# Replacements in a minibinder against Clostridium perfringens ribonuclease D

The starting design is a 78-residue minibinder that lays its first strand alongside a strand of its target, ribonuclease D from Clostridium perfringens.

Target sequence: MSNNILYKRDLKKEDVDFILTKCKTISIDTETTGLDPLNDKLCLMQICAKDRVYVIQEINSHNSLNIKYLLSTNKVSKIFHHANFDLRFLMKALNTTDIKNVICTKVAYKLINGIKESSSLKDLIYKYLKIKLDKSQQTSDWSKLILNNNQLEYAINDVIYLETLWEHLKKELENKELLEIAYKCFDYLPINARLNNDGIDNIFIY

Starting design: GKKKKLKLIIFIYDLDDDGDPDYNIYLVVIVVKIKEGDKEREKNFEFYVKFDKDDPHAVSKAVEAANEAAEKLRELLQ

The predicted pose of the binder on its target:
Amino acid sequence: MSNNILYKRDLKKEDVDFILTKCKTISIDTETTGLDPLNDKLCLMQICAKDRVYVIQEINSHNSLNIKYLLSTNKVSKIFHHANFDLRFLMKALNTTDIKNVICTKVAYKLINGIKESSSLKDLIYKYLKIKLDKSQQTSDWSKLILNNNQLEYAINDVIYLETLWEHLKKELENKELLEIAYKCFDYLPINARLNNDGIDNIFIY
Amino acid sequence: GKKKKLKLIIFIYDLDDDGDPDYNIYLVVIVVKIKEGDKEREKNFEFYVKFDKDDPHAVSKAVEAANEAAEKLRELLQ
Repeated sequence: MSNNILYKRDLKKEDVDFILTKCKTISIDTETTGLDPLNDKLCLMQICAKDRVYVIQEINSHNSLNIKYLLSTNKVSKIFHHANFDLRFLMKALNTTDIKNVICTKVAYKLINGIKESSSLKDLIYKYLKIKLDKSQQTSDWSKLILNNNQLEYAINDVIYLETLWEHLKKELENKELLEIAYKCFDYLPINARLNNDGIDNIFIY
Repeated sequence: GKKKKLKLIIFIYDLDDDGDPDYNIYLVVIVVKIKEGDKEREKNFEFYVKFDKDDPHAVSKAVEAANEAAEKLRELLQ
């Protein structure tokens, strides 16, 4: 059972120390008011670290210094499921482009299986872990100051399975001799998110 | 069967915006979902824990307190 710790604005220094001494990976998701980081607001950040899930509201560049440090360090890997989306919102909210050591389970799955199949978090968690995720809160109002228990449970469930999902995908990438390519793709994700926020949607199109 | 099925969810709220210079206060909320056959119930159990503002282990102590309470609730409600 995870302990779900609710903060405003930042992690504590104790939390960063816990993560950096106890974790090789952490899992991150966000909740927003919309799909456009330039016009919509980051409402919530979830961080799963071992048996703890941190749920942070009101992240901003001035008061979220421990989060900025955690994202900028190579000492821990950050697992996302659709990293480009979350990275764009985090970069905008924190006024930074310095995010390192990113893993994306959606990119990993696409490298293994191609782009034709669904790579939604719900479908992948069911495929690999046989768990059905509830999506009922996906479009709920995340901008509220006080989130209800259903919203909190939804936000928590979106991060608690990512490490296990990554372990399955990592093994498949290894078996297909795609792991090194995957890490190079992951290293590009923060660069791509930055370019997208600067108005460059796909630098590789002809 | 008639045996209770319990699902416990632990929330620990940091209340450290209170203007108190000496203490950091956490609210622990344990949500207990109880399923007996076709019946489902939800009940919250709440308590506060308080630590010195500069305690470098306050989060760990709050987590420990929450886990101990959840274990006791699981035992009492079985």

Binder I10, I12 and D14 form backbone hydrogen bonds along target N4 and L6, while binder F11 rests against target N4, L6, L152 and I156. Salt bridges join binder K7 and K33 to target E153, and binder D14 and D16 to target K12. The start of the binder's helix hydrogen-bonds to target E14.

All structures and binding outcomes here are computed, not measured. Each variant makes replacements in the baseline, the best binder so far.

## L8Q, I12V and Y26Q

Binder I12 pairs with the target strand and contacts target I5; binder L8 and Y26 graze target M1 and K12, respectively. The predicted effect on binding is severely detrimental. No reliable pose emerges, perhaps because the replacements together weaken the binder's sheet.

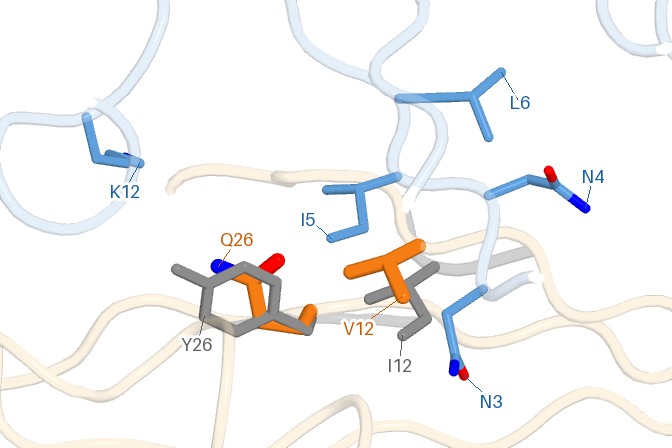
I12V and Y26Q overlaid on the earlier pose near target I5 and K12, with old side chains gray, new ones orange and target residues blue. These views use one predicted model apiece and draw its polar contacts as dashes; the discussion ignores those that don't recur across predictions.

## F11L, Y13R and V63T

Binder F11 covers the patch around target L6, which binder Y13 also touches, and binder V63 meets target N3. I read the prediction as a non-event for binding. Binder R13 and T63 keep their partners, while L11 retains only target L152. New contacts from binder V31 and N44 to target N149 may compensate.

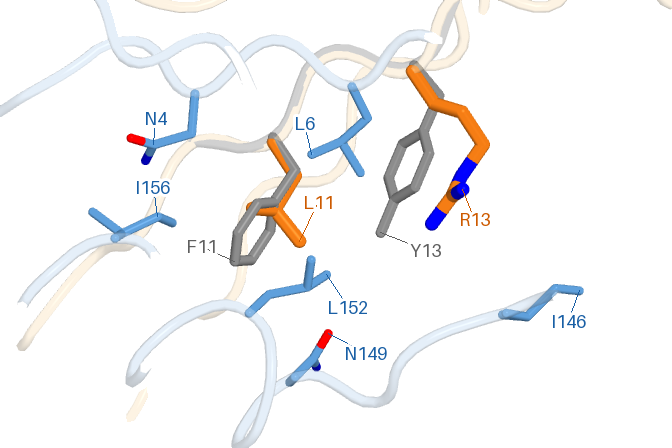
F11L and Y13R beside target N4, L6, L152 and I156.

## F11L and A58L

Binder F11 occupies the same patch, and the A58 backbone bonds to target E14. Against the baseline, modelled binding is indistinguishable. Binder L11 reaches target L6 and L152, and binder L58 keeps the backbone bond. Leucine apparently preserves enough hydrophobic contact at position 11.

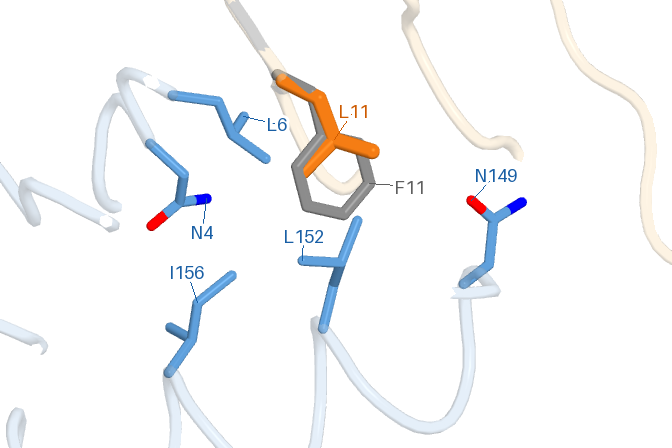
F11L beside target L6, L152 and I156.

## D16V and A58S

Binder loop residue D16 forms a salt bridge with target K12, and binder A58 bonds to target E14. The computed effect on binding is favorable, and this variant becomes the baseline. Binder S58 keeps the backbone bond, while V16 only brushes target K8 and R9. Binder D17 now pairs with target K8, and binder Y26 settles against target K12. These neighbors may supply the gain, but neither replacement is isolated.

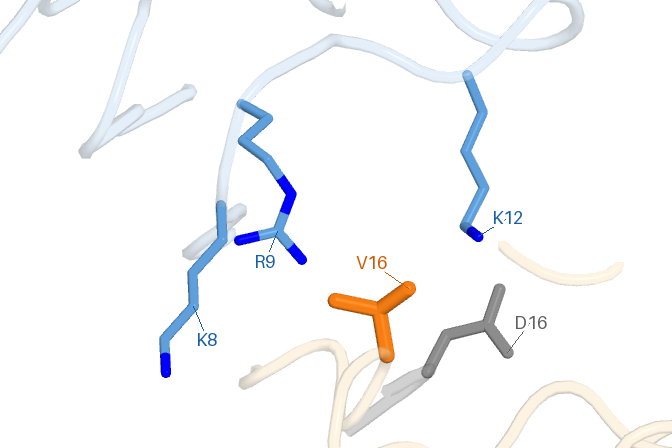
D16V near target K8, R9 and K12.

## N24F, K33R and P56T

Binder K33 pairs with target E153; binder N24 and P56 skim target K12 and E14. As I see it, expected binding hardly moves. Binder R33 preserves the salt bridge, and F24 leans on target K12 without evident benefit.

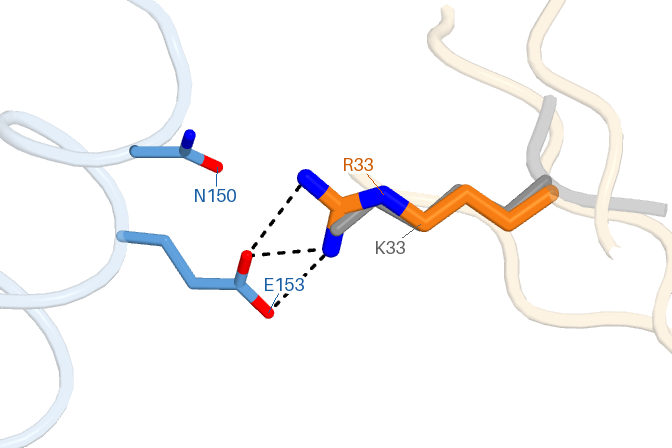
K33R near target N150 and E153.

## F11D and Y13H

Both binder rings contact target L6, and F11 also meets target N4 and L152. Compared with the baseline, predicted binding is far inferior. The binder cannot be placed with confidence. Putting a carboxylate against leucines is a likely cost, though Y13H may contribute.

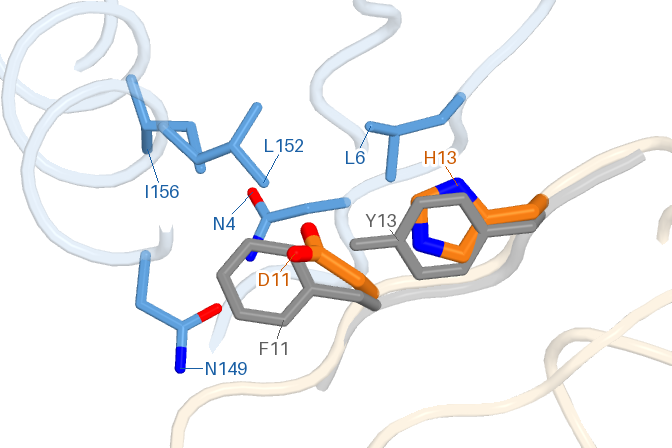
F11D and Y13H overlaid on the earlier pose near target L6 and L152.

## V31I and K33R

On the binder's second strand, V31 grazes target N149 and K33 pairs with target E153. The modelled effect on binding is neutral. Binder I31 fits closer against target N149 and binder R33 keeps the bridge, suggesting both sites tolerate conservative changes.

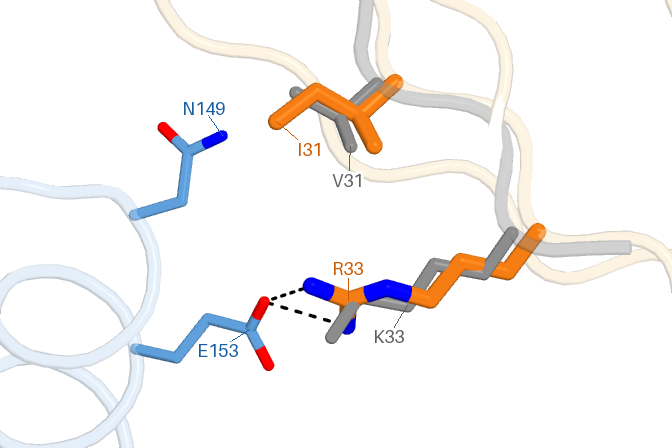
V31I and K33R beside target N149 and E153.

## I9V and I10K

Binder I9 rests on target E153, while binder I10 contacts target M1 and pairs with the backbone of target N4. I read this as a large predicted loss for binding. The pose shifts, neither new residue holds a stable contact, and binder D17 loses a bridge to target R9. The replacements probably unsettle the strand pairing.

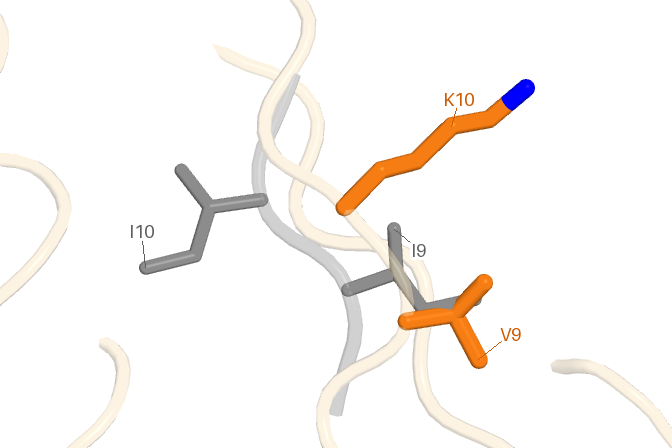
I9V and I10K, with the old binder overlaid on the new pose.

## V16D and P56T

Binder V16 lightly touches target K8 and R9, as binder P56 does target E14. Beside the baseline, computed binding is about the same. The restored binder D16 only grazes target K12, which gains a hydrogen bond from binder Y26 and loses contact with binder V59. Valine itself thus seems inessential at position 16.

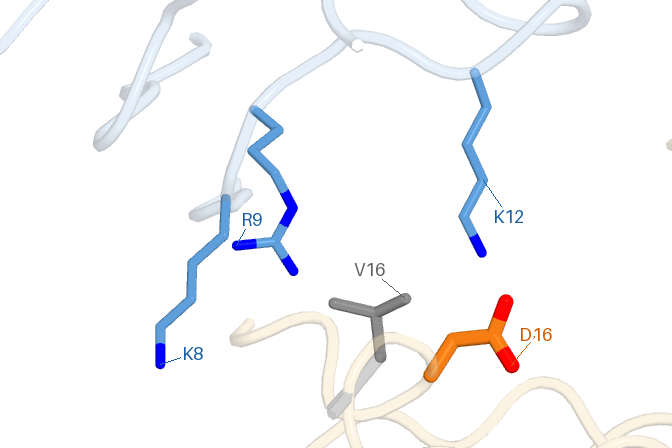
V16D near target K8, R9 and K12.

## Y26K and R74M

Binder Y26 lies against target K12, and binder R74 brushes target M1. The predicted effect on binding is strongly detrimental. Binder K26 puts a positive charge beside target K12, binder D17 loses its bridges, and M74 makes no lasting contact. Repulsion is the likeliest explanation, although R74M is not tested separately.

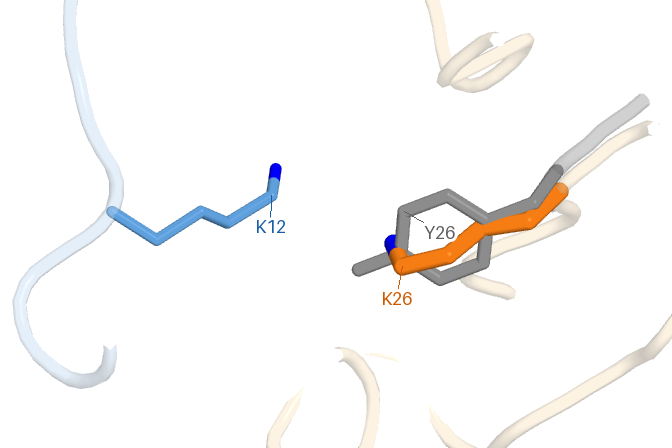
Y26K beside target K12.

## K7R, L8D and F11Y

In this baseline, binder K7 and L8 only skim target E153 and M1, while binder F11 contacts target N4, L6 and L152. To my eye, the prediction is a loss for binding. The new residues keep the same contacts, leaving the decline unexplained.

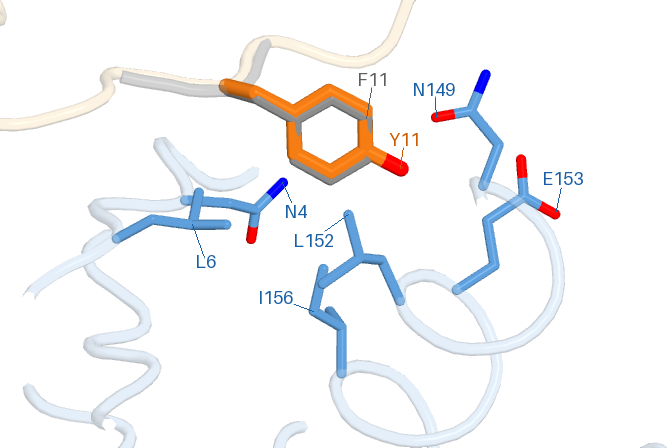
F11Y among target N4, L6 and L152.

## L8R, I9K and I12V

Binder L8 grazes target M1, binder I9 contacts target E153, and binder I12 sits on target I5. Set against the baseline, expected binding is much weaker. Binder V12 keeps the strand pairing, and K9 gains a bridge to target E153 as binder K33 loses its own. The contacts explain little; the strand may suffer from losing hydrophobic bulk.

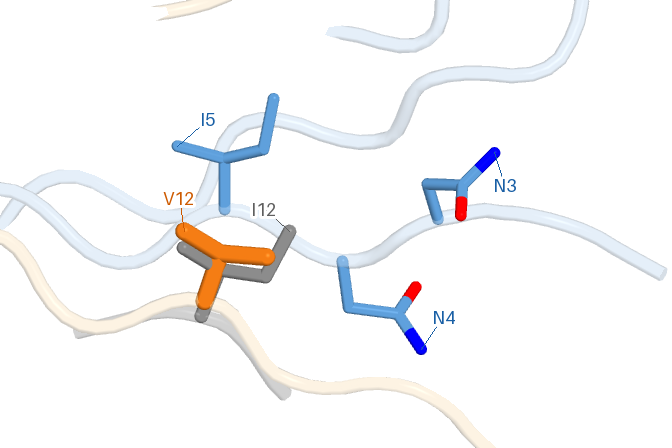
I12V beside target N3, N4 and I5.

## D14H and A66F

Binder D14 engages the target's L6 backbone, Y7 ring and K12 charge; binder A66 grazes target N3. The computed effect on binding is severely detrimental, with no dependable pose. Losing the acid, crowding by phenylalanine, or both could be responsible.

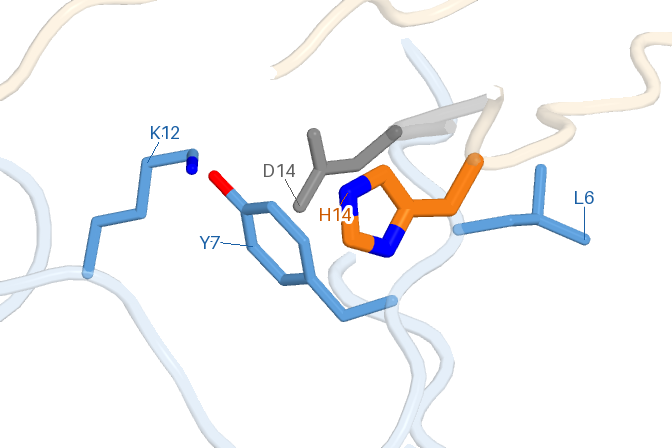
D14H overlaid on the earlier pose near target L6, Y7 and K12.

## D14Q, Y26W and N67H

Binder D14 and Y26 both engage target K12, and binder N67 hydrogen-bonds to target N3. I take this as a large loss in modelled binding. Binder Q14 keeps the backbone bond but lacks the salt bridge, H67 drops its hydrogen bond, and D17 loses its bridges. These polar losses seem to outweigh binder W26 reaching target Y7.

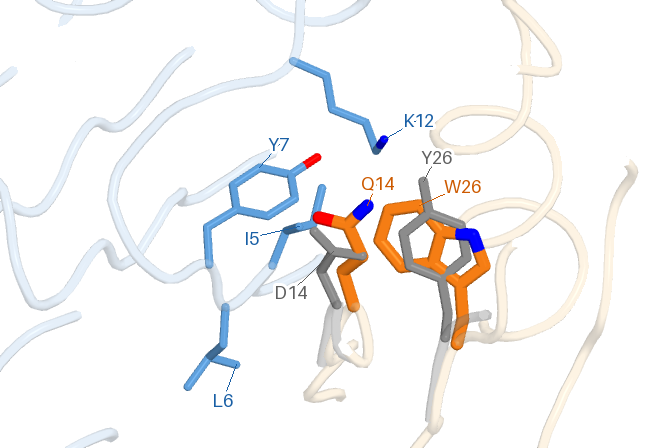
D14Q and Y26W near target L6, Y7 and K12.

## V59S and S60Y

In the binder's helix, V59 contacts target K12 and E14, and S60 hydrogen-bonds to target E14 and R52. Relative to the baseline, predicted binding is inferior. Binder S59 adds hydrogen bonds to target E14 and D15, but binder Y60 only brushes its former partners. Tyrosine may be too bulky for serine's polar niche.

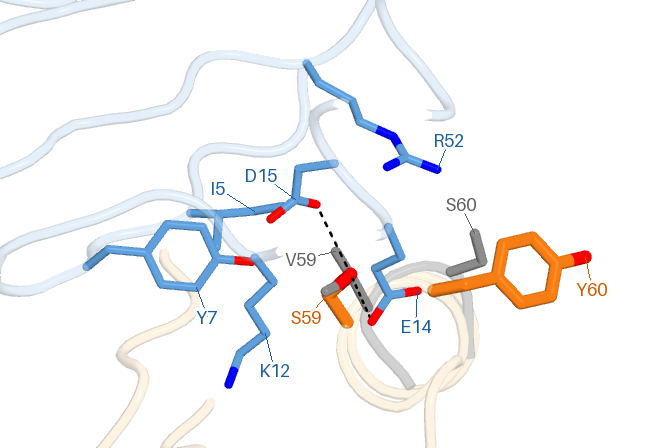
V59S and S60Y near target K12, E14, D15 and R52.

## D22N, K33R and L76E

Binder K33 pairs with target E153, while binder D22, in a loop, and L76, in the helix, have no stable target contact. The predicted effect on binding is favorable, and this variant becomes the baseline. Binder R33 keeps the bridge, N22 and E76 stay off the interface, and K53 approaches the like-charged target K12. The contacts do not explain the gain, and earlier variants containing K33R are neutral.

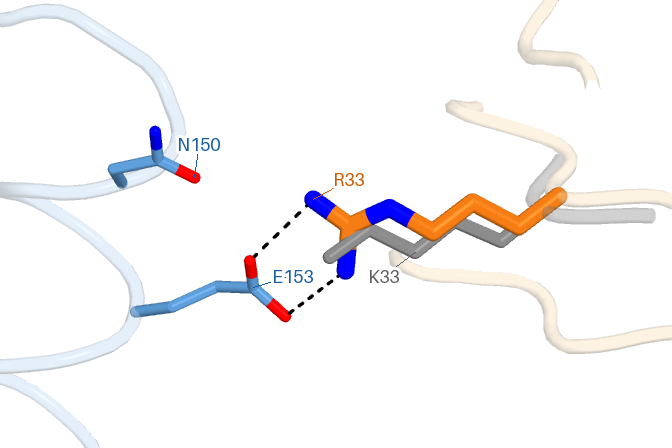
K33R beside target N150 and E153.

## I12F and R33K

Binder I12 rests on target I5, and binder R33 pairs with target E153. The way I see it, this is a loss for computed binding. Binder K33 retains the bridge and F12 additionally reaches target N3, but binder N67 and E42 lose their hydrogen bonds to target N3 and N149. The larger ring may nudge the interface out of alignment.

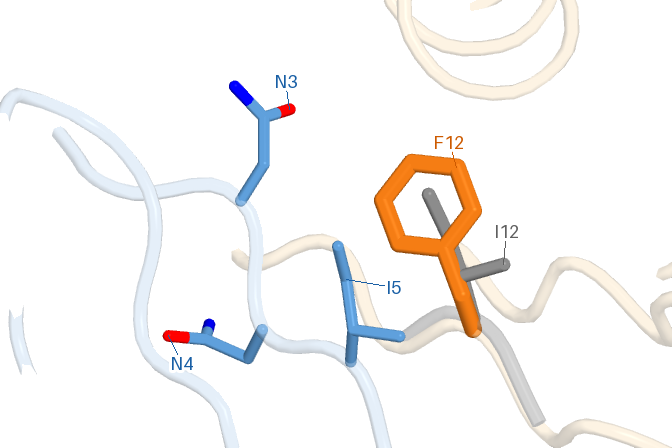
I12F beside target N3, N4 and I5.

## D14R, V16D and A66H

Binder D14 bridges to target K12, binder V16 skims target K8 and R9, and binder A66 grazes target N3. Against the baseline, modelled binding is far poorer. No trustworthy pose results. Arginine could repel target K12, and histidine could crowd the helix.

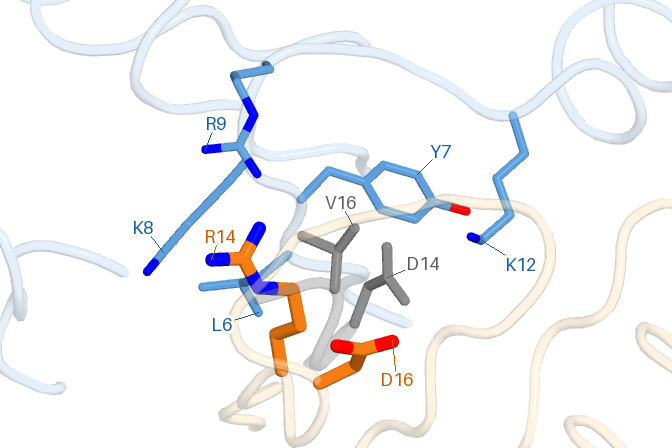
D14R and V16D overlaid on the earlier pose near target Y7, K8, R9 and K12.

## The final design and what the target favors

The best design carries D16V, D22N, K33R, A58S and L76E. It is predicted to bind better than the start, with a confidently modelled interface.

Final design: GKKKKLKLIIFIYDLVDDGDPNYNIYLVVIVVRIKEGDKEREKNFEFYVKFDKDDPHSVSKAVEAANEAAEKLREELQ

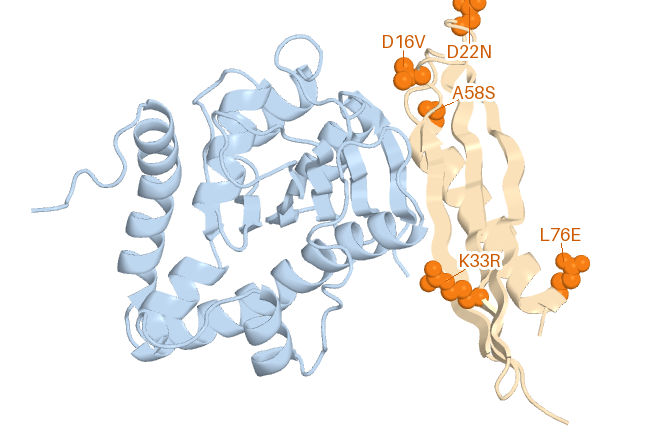
The final complex, with the target pale blue, the binder pale orange and side chains that differ from the start as orange spheres.

The predictions favor a binder strand paired with target N4 and L6 through positions 10, 12 and 14, with isoleucines retained at 9, 10 and 12. Binder position 11 suits phenylalanine or leucine against target L6 and L152.

Around that strand, they favor complementary charges: binder D14 facing target K12, binder D17 facing target K8 and R9, and lysine or arginine at binder position 33 facing target E153. Binder Y26 supplies an uncharged surface for target K12. In the helix, the backbone of binder positions 58 to 60 and the small, polar S60 hold target E14, while binder N67 bonds to target N3.

Because the replacements come in groups, individual blame remains an inference. Still, the predictions argue against charged residues at binder positions 8 to 11, resizing I12, removing the acid at 14, placing a positive charge at 26, and adding bulk at 60 or 66.